# A helical minibinder against a DUF3168 domain-containing protein

The starting design is a 69-residue minibinder that lays its first helix across the β-sheet of its target, a DUF3168 domain-containing protein, while its third helix meets a neighbouring loop. All structures and binding effects here are model predictions, and experiments might show something different.

Target sequence: MFEITTDYFAAQNPLKQALEQVPGIKRVYLSDELANVKEDVQTTPSIHLMYYGDNLPESKNAGHLMQLTQTWIVVLVVRKQDTNAGEHITNIIRAMAGKVLNGTGPWLRVNTPAKPQFTKGHAYYPLAFTCQMRLKGAL

Starting design: SNLVLAAYILIMAAGLVRNGAASPKQVKFARDILSDPEYRPAVEEARKQIDEVHGPGSFDEFEREVFRR

The two are predicted to dock like this:
Amino acid sequence: MFEITTDYFAAQNPLKQALEQVPGIKRVYLSDELANVKEDVQTTPSIHLMYYGDNLPESKNAGHLMQLTQTWIVVLVVRKQDTNAGEHITNIIRAMAGKVLNGTGPWLRVNTPAKPQFTKGHAYYPLAFTCQMRLKGAL
Amino acid sequence: SNLVLAAYILIMAAGLVRNGAASPKQVKFARDILSDPEYRPAVEEARKQIDEVHGPGSFDEFEREVFRR
Repeated sequence: MFEITTDYFAAQNPLKQALEQVPGIKRVYLSDELANVKEDVQTTPSIHLMYYGDNLPESKNAGHLMQLTQTWIVVLVVRKQDTNAGEHITNIIRAMAGKVLNGTGPWLRVNTPAKPQFTKGHAYYPLAFTCQMRLKGAL
Repeated sequence: SNLVLAAYILIMAAGLVRNGAASPKQVKFARDILSDPEYRPAVEEARKQIDEVHGPGSFDEFEREVFRR
């Protein structure tokens, strides 16, 4: 089980590194780059990695948060005319679903809380995955 | 700017704020997008999706929480 020590988002860099190895993906952007990445200059095919949030187990131990589940969103971006979008989606799912990636995971695919969007030049396909984690230092 | 990614940022922030789990940085980032007229199309797309997923009025509640101070 992945352990969080000081950085609640410590899973981000291991996950980024794994996603960079997905066939056909040219770049993985992190969430702190998102507002500054202009649509017309973004690399494609690419992934924008976003933290969505966490879910805590039903607490039967007051004030004790040893285990939690984080949800991360993987947004695939392709040119609108890219005939390989479905293959890229499948490759991302195969790379993540049920997998342990650089100490994170296993990752579970879950319903995405956002819909695909389409612009004049690009298509955006959000995918959601969860990972159970432990916060080190809790009882 | 990327209006689609900004809309996704708002949609994610709404889920976090709804659950009381948004960090101050995430709240500030959402506030900056909500306040910027150039992001208006992203805000309207986020409103549509947030209300569809969480029910009518959910975006308005999110906006109130982001600007509470």

In helix 1, binder Y8 nestles among target V75, A114, Q117, Y124 and P126 and hydrogen-bonds to the backbone of K115 and Q117. Binder N2, V4 and L5 gather around target Y124, while binder M12 and L16 reach target Y52. From helix 3, binder E52 forms a salt bridge with target K115.

Each mutant is made from, and compared with, the best sequence so far, called the working design.

## Helix 1 and the target's sheet

Once Y8E is in the sequence, predicted affinity is far lower. The model finds no reliable placement for this binder, so the glutamate's contacts are unknown. The replacement probably leaves a charge in a largely nonpolar site, on a side chain too short to reproduce tyrosine's hydrogen bonds.

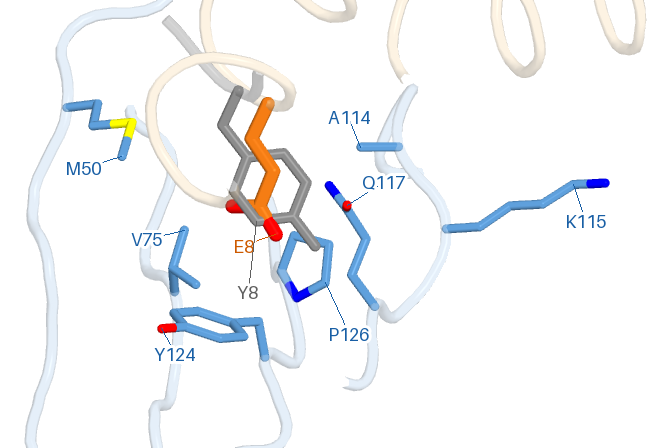
Y8E is shown with the old side chain in gray, the new one in orange, and target residues including V75, A114, Q117 and Y124 in blue. The close-ups each come from a single predicted structure, whose polar contacts are dashed; the text follows the consensus of the predictions, so the two can differ.

Should the binder carry V4F, its affinity is expected to fall. The compact valine, early in helix 1, rests against target Q117 and Y124, whereas the mutant's bound position is uncertain. A phenyl ring may need more room than this spot offers.

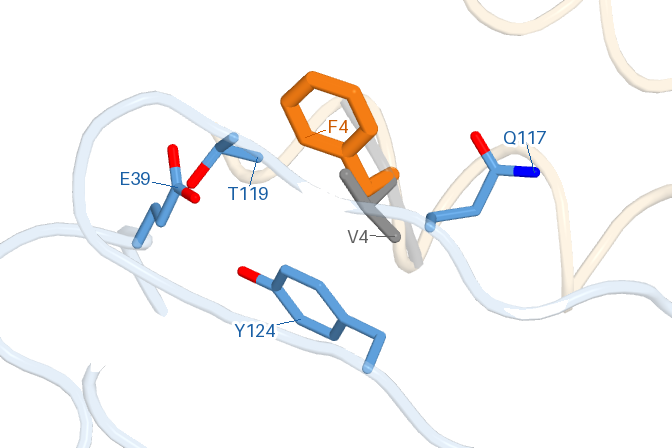
V4F is shown with target E39, Q117, T119 and Y124.

For the variant with L16A and F29I, we'd expect binding to be stronger than the working design's. Binder L16 leans on target Y52, whereas A16 makes a backbone-to-backbone hydrogen bond with it, suggesting that a smaller side chain lets the helix approach the strand. Position 29, in helix 2, has no persistent target contact with either residue in this comparison.

Elsewhere, binder S23 gains contact with target F9, and binder K25 forms a salt bridge with target D32. This mutant alone cannot divide the credit between its replacements, and both are carried forward.

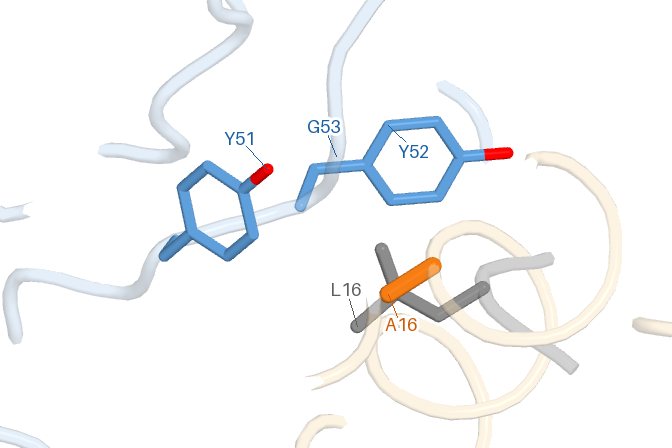
L16A is shown with target Y51, Y52 and G53.

The predicted effect of N19K on binding is unfavorable. At the end of helix 1, the asparagine hydrogen-bonds to the backbone of target D54, while lysine only grazes target Y52 and N55. Contacts shift elsewhere too, with binder S23 leaving target F9. The long lysine seems poorly suited to a close backbone contact, and N19 stays.

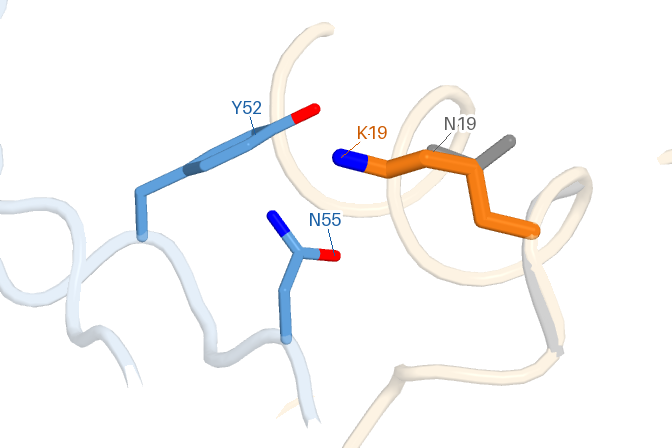
N19K is shown near target Y52 and N55, with the old binder superimposed on the new pose.

## Helix 3 and the middle of helix 1

With E45G and E52R in the sequence, computed affinity is lower. In helix 3, glycine gives up the contact with target Q117, and arginine turns the salt bridge with target K115 into a meeting of positive charges. Binder Q49 also loses its hold on K115. Repulsion is a plausible cause, but so is glycine's tendency to loosen a helix. Neither replacement is kept.

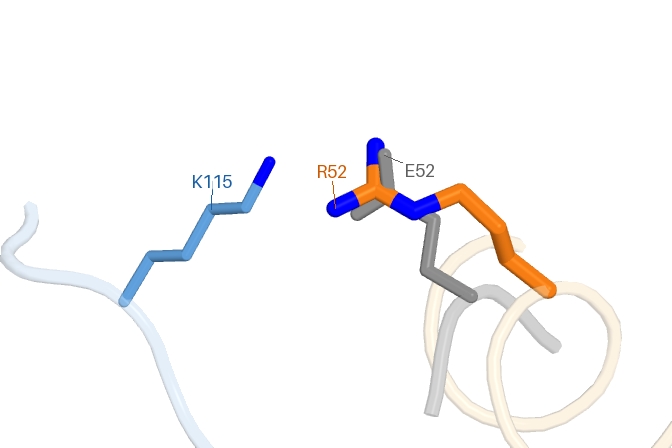
E52R is shown beside target K115.

Should the binder carry Y8S and M12E, its modelled affinity falls steeply, and it has no dependable bound position. Serine is too small to fill the tyrosine's site, while glutamate puts a charge where methionine lies against target M50, Y52 and I73. Either could do harm, although Y8E suggests that losing the tyrosine may be enough.

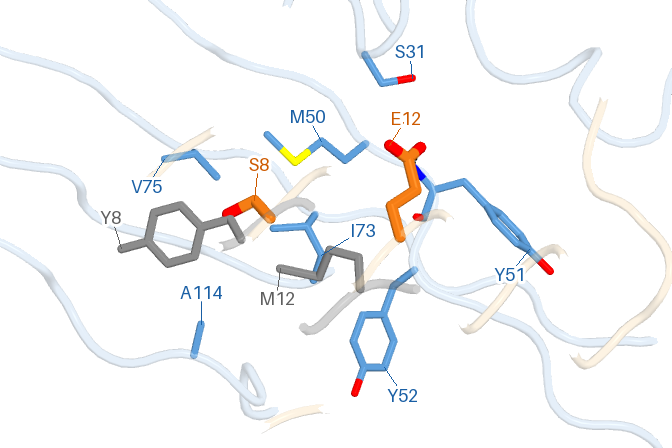
Y8S and M12E are shown with target residues including M50, Y52, I73, V75 and A114.

## The loop after helix 1 and its flanking helices

For the A21S variant, we'd expect much stronger binding than the working design's. In the loop after helix 1, alanine only brushes target Y51 and D54. Serine settles against Y51 and hydrogen-bonds to it, so the gain plausibly comes from adding a hydroxyl with little extra bulk. New contacts also appear between binder S1 and target E39, binder L5 and target V37, and binder N19 and target G53. A21S joins the working design.

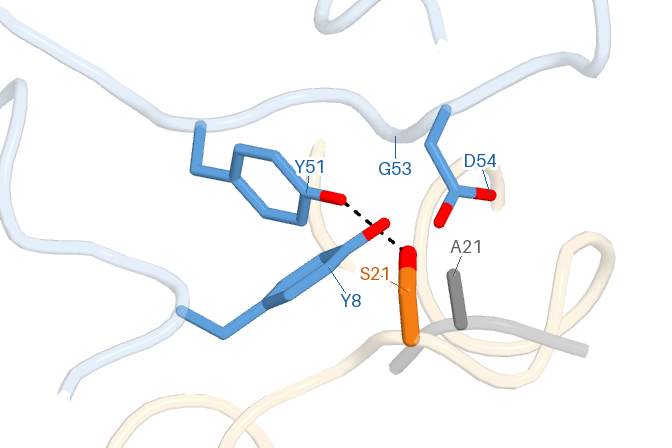
A21S is shown with the target's Y8, Y51, G53 and D54.

The computed effect of M12A on binding is favorable. Methionine reaches from the middle of helix 1 to target M50, Y52 and I73, and alanine retains only M50. However, binder N19 now rests against target D54, and binder S21 gains a hydrogen bond to that aspartate. Removing bulk may let the helix end and loop seat more closely, outweighing the lost packing. M12A is carried forward.

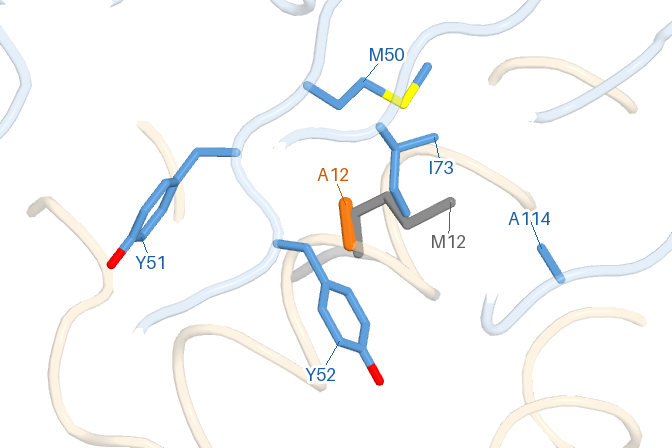
M12A is shown with target M50, Y51, Y52, I73 and A114.

Once K25R is in the sequence, predicted affinity is essentially unchanged. The helix 2 lysine forms a salt bridge with target D32, which arginine scarcely reaches despite having the same charge. That bridge appears to contribute little, and the working design keeps K25.

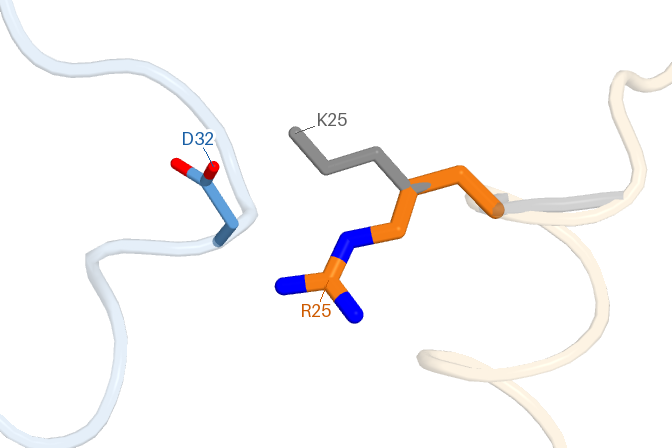
K25R is shown beside target D32.

Should the binder carry G15V and S21Y, its affinity is predicted to fall sharply. Valine presses from helix 1 against target Y52, which glycine only skims. Tyrosine lies against the target's Y8 and D54 but lacks serine's hydrogen bonds to target Y51 and D54. Binder A12 also loses target M50, and binder N19 loses target G53. Lost hydrogen bonds and added bulk could both matter, and neither replacement is kept.

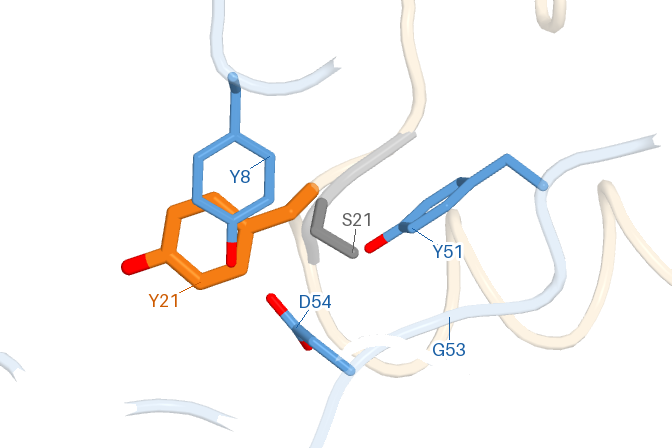
S21Y is shown with the target's Y8, Y51, G53 and D54.

For the G15A variant, we'd expect binding on par with the working design's. The added methyl group meets target Y52, and binder A12 shifts from target M50 to Y52. The same shift occurs in the preceding mutant, so it probably does not explain that large loss by itself. G15 stays.

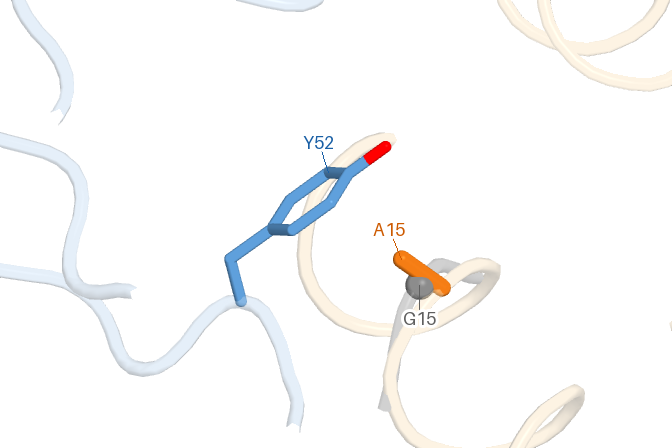
G15A is shown beside target Y52.

## Polar contacts around the rim

The modelled effect of Q49D on binding is neutral. From helix 3, glutamine touches target K115 and hydrogen-bonds to its backbone, whereas the shorter aspartate makes no lasting contact. A hydrogen bond can add little when water offers similar partners, which may be the case here. Q49 is retained.

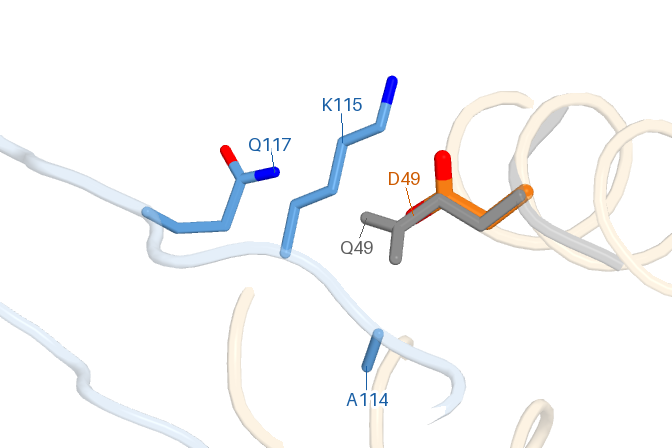
Q49D is shown with target A114, K115 and Q117.

With N19S and S35D in the sequence, expected affinity is about the same. Serine at binder position 19 preserves the hydrogen bond to the backbone of target D54 and also bonds to its side chain, though it no longer rests on target G53. Position 35, in helix 2, has no steady partner before or after. The pair is not carried forward.

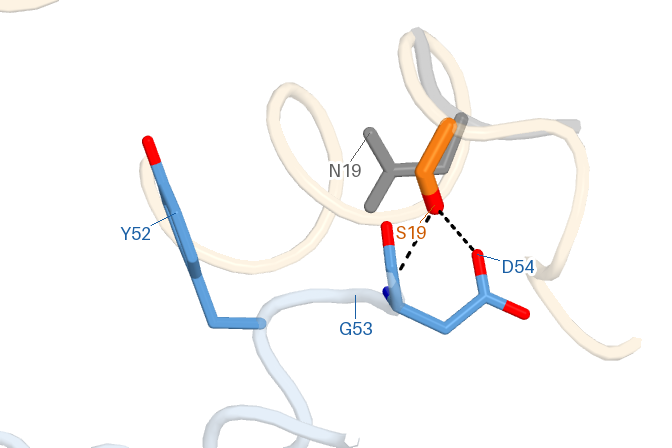
N19S is shown with target Y52, G53 and D54.

Should the binder carry N19D and K25Y, its computed affinity holds steady. Aspartate keeps the backbone hydrogen bond to target D54 despite their like charges, although binder S21 loses its own bond to D54. Tyrosine exchanges the lysine's salt bridge for packing against target S31 and D32 and hydrogen bonds to their backbone.

Gains and losses may cancel, and the working design is unchanged. Across the replacements at position 19, what seems to matter is a short polar side chain that keeps the backbone bond.

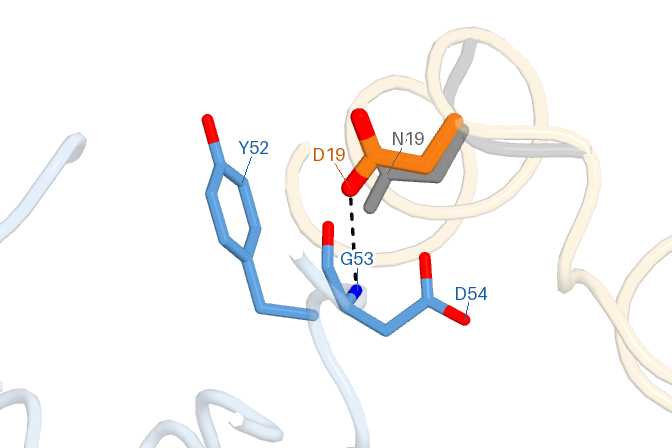
N19D is shown with target Y52, G53 and D54.

## The two ends of helix 1

For the A16L variant, we'd expect far weaker binding than the working design's. Alanine touches target Y51 and makes the backbone hydrogen bond with target Y52. Leucine spreads over target Y51, Y52 and G53 but loses that bond, and at the opposite end of the helix binder S1 and L5 let go of target E39 and V37, respectively. This reversal isolates position 16 and supports the inference that bulk there props the helix away from the strand.

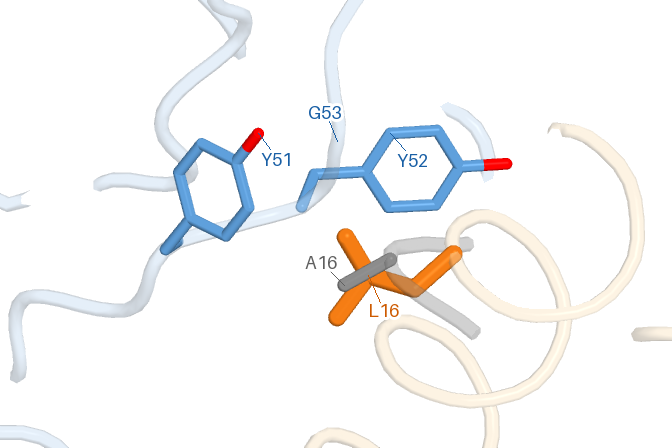
A16L is shown with target Y51, Y52 and G53.

The predicted effect of L5F together with Y39F is unfavorable. At binder position 5, phenylalanine keeps target V37 and H48 and adds S31 and M50, but loses Y124. Binder F39, in a loop, retains the tyrosine's contact with target L34 and adds V37 and K38. Meanwhile, binder S1 loses its bond to target E39, and binder I9 parts from target L34. The new contacts may come at the expense of the overall fit, though neither replacement can be singled out. Both are set aside.

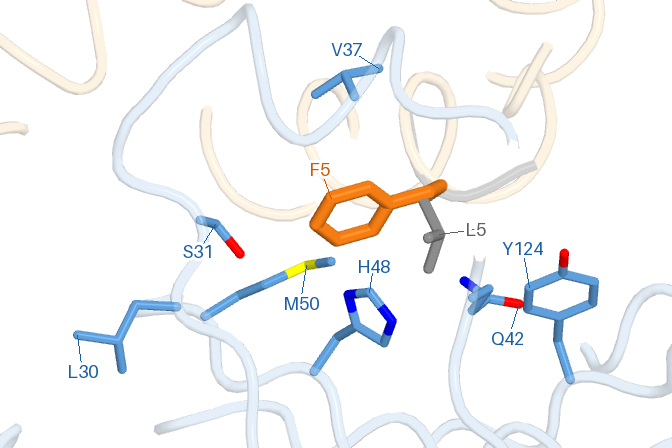
L5F is shown with target residues including S31, V37, H48, M50 and Y124.

Once S1E is in the sequence, modelled affinity is about unchanged. Both residues at the binder's N-terminus hydrogen-bond to target E39 backbone to backbone, which probably explains why the side chain matters little. S1 stays.

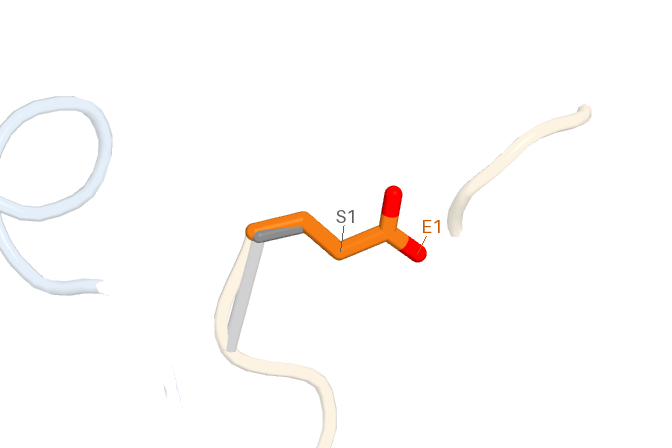
S1E is shown with no target residue near enough to be drawn.

Should the binder carry A6G, its affinity is expected to hold steady. Alanine and glycine at this helix 1 position both make only glancing contact with target L34, so the methyl group seems to offer the interface little. A6 is retained.

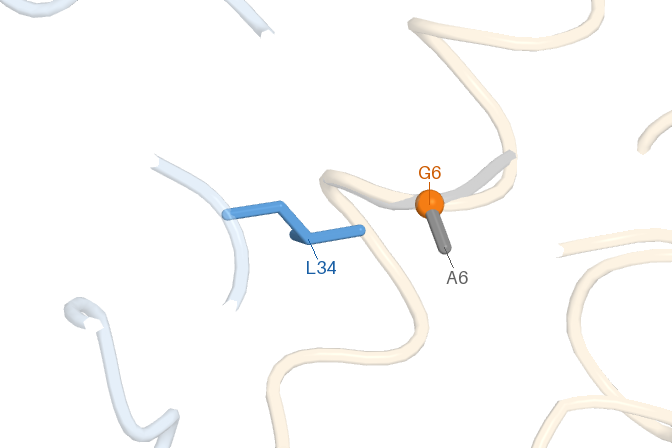
A6G is shown beside target L34.

## The whole interface

The best design of the series carries M12A, L16A, A21S and F29I, and is predicted to bind far more strongly than the starting design.

Final design: SNLVLAAYILIAAAGAVRNGSASPKQVKIARDILSDPEYRPAVEEARKQIDEVHGPGSFDEFEREVFRR

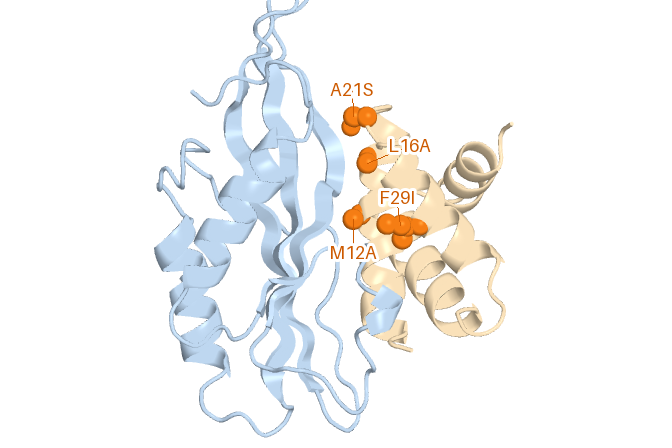
The final complex is shown with the target in pale blue, the binder in pale orange, and side chains that differ from the start as orange spheres.

The predictions favor a binder anchored by tyrosine at position 8, with its ring among target V75, Y124 and P126 and hydrogen bonds to the backbone of target K115 and Q117. Beside it, they favor modest aliphatic side chains at binder positions 4 and 5, though the evidence for position 5 comes from a paired replacement.

Along target residues Y51 to D54, small side chains fare best: alanine at binder positions 12 and 16, glycine or alanine at 15, a short polar residue at 19, and a hydrogen-bonding serine at 21. Binder positions 1, 6, 25 and 49 tolerate the replacements tried.

The predictions argue against removing the anchoring tyrosine, adding bulk at binder positions 4 or 16, or placing lysine at 19. Less certainly, because the replacements come in pairs, they also favor avoiding larger residues at 15 and 21, glycine at 45, and a positive charge facing target K115.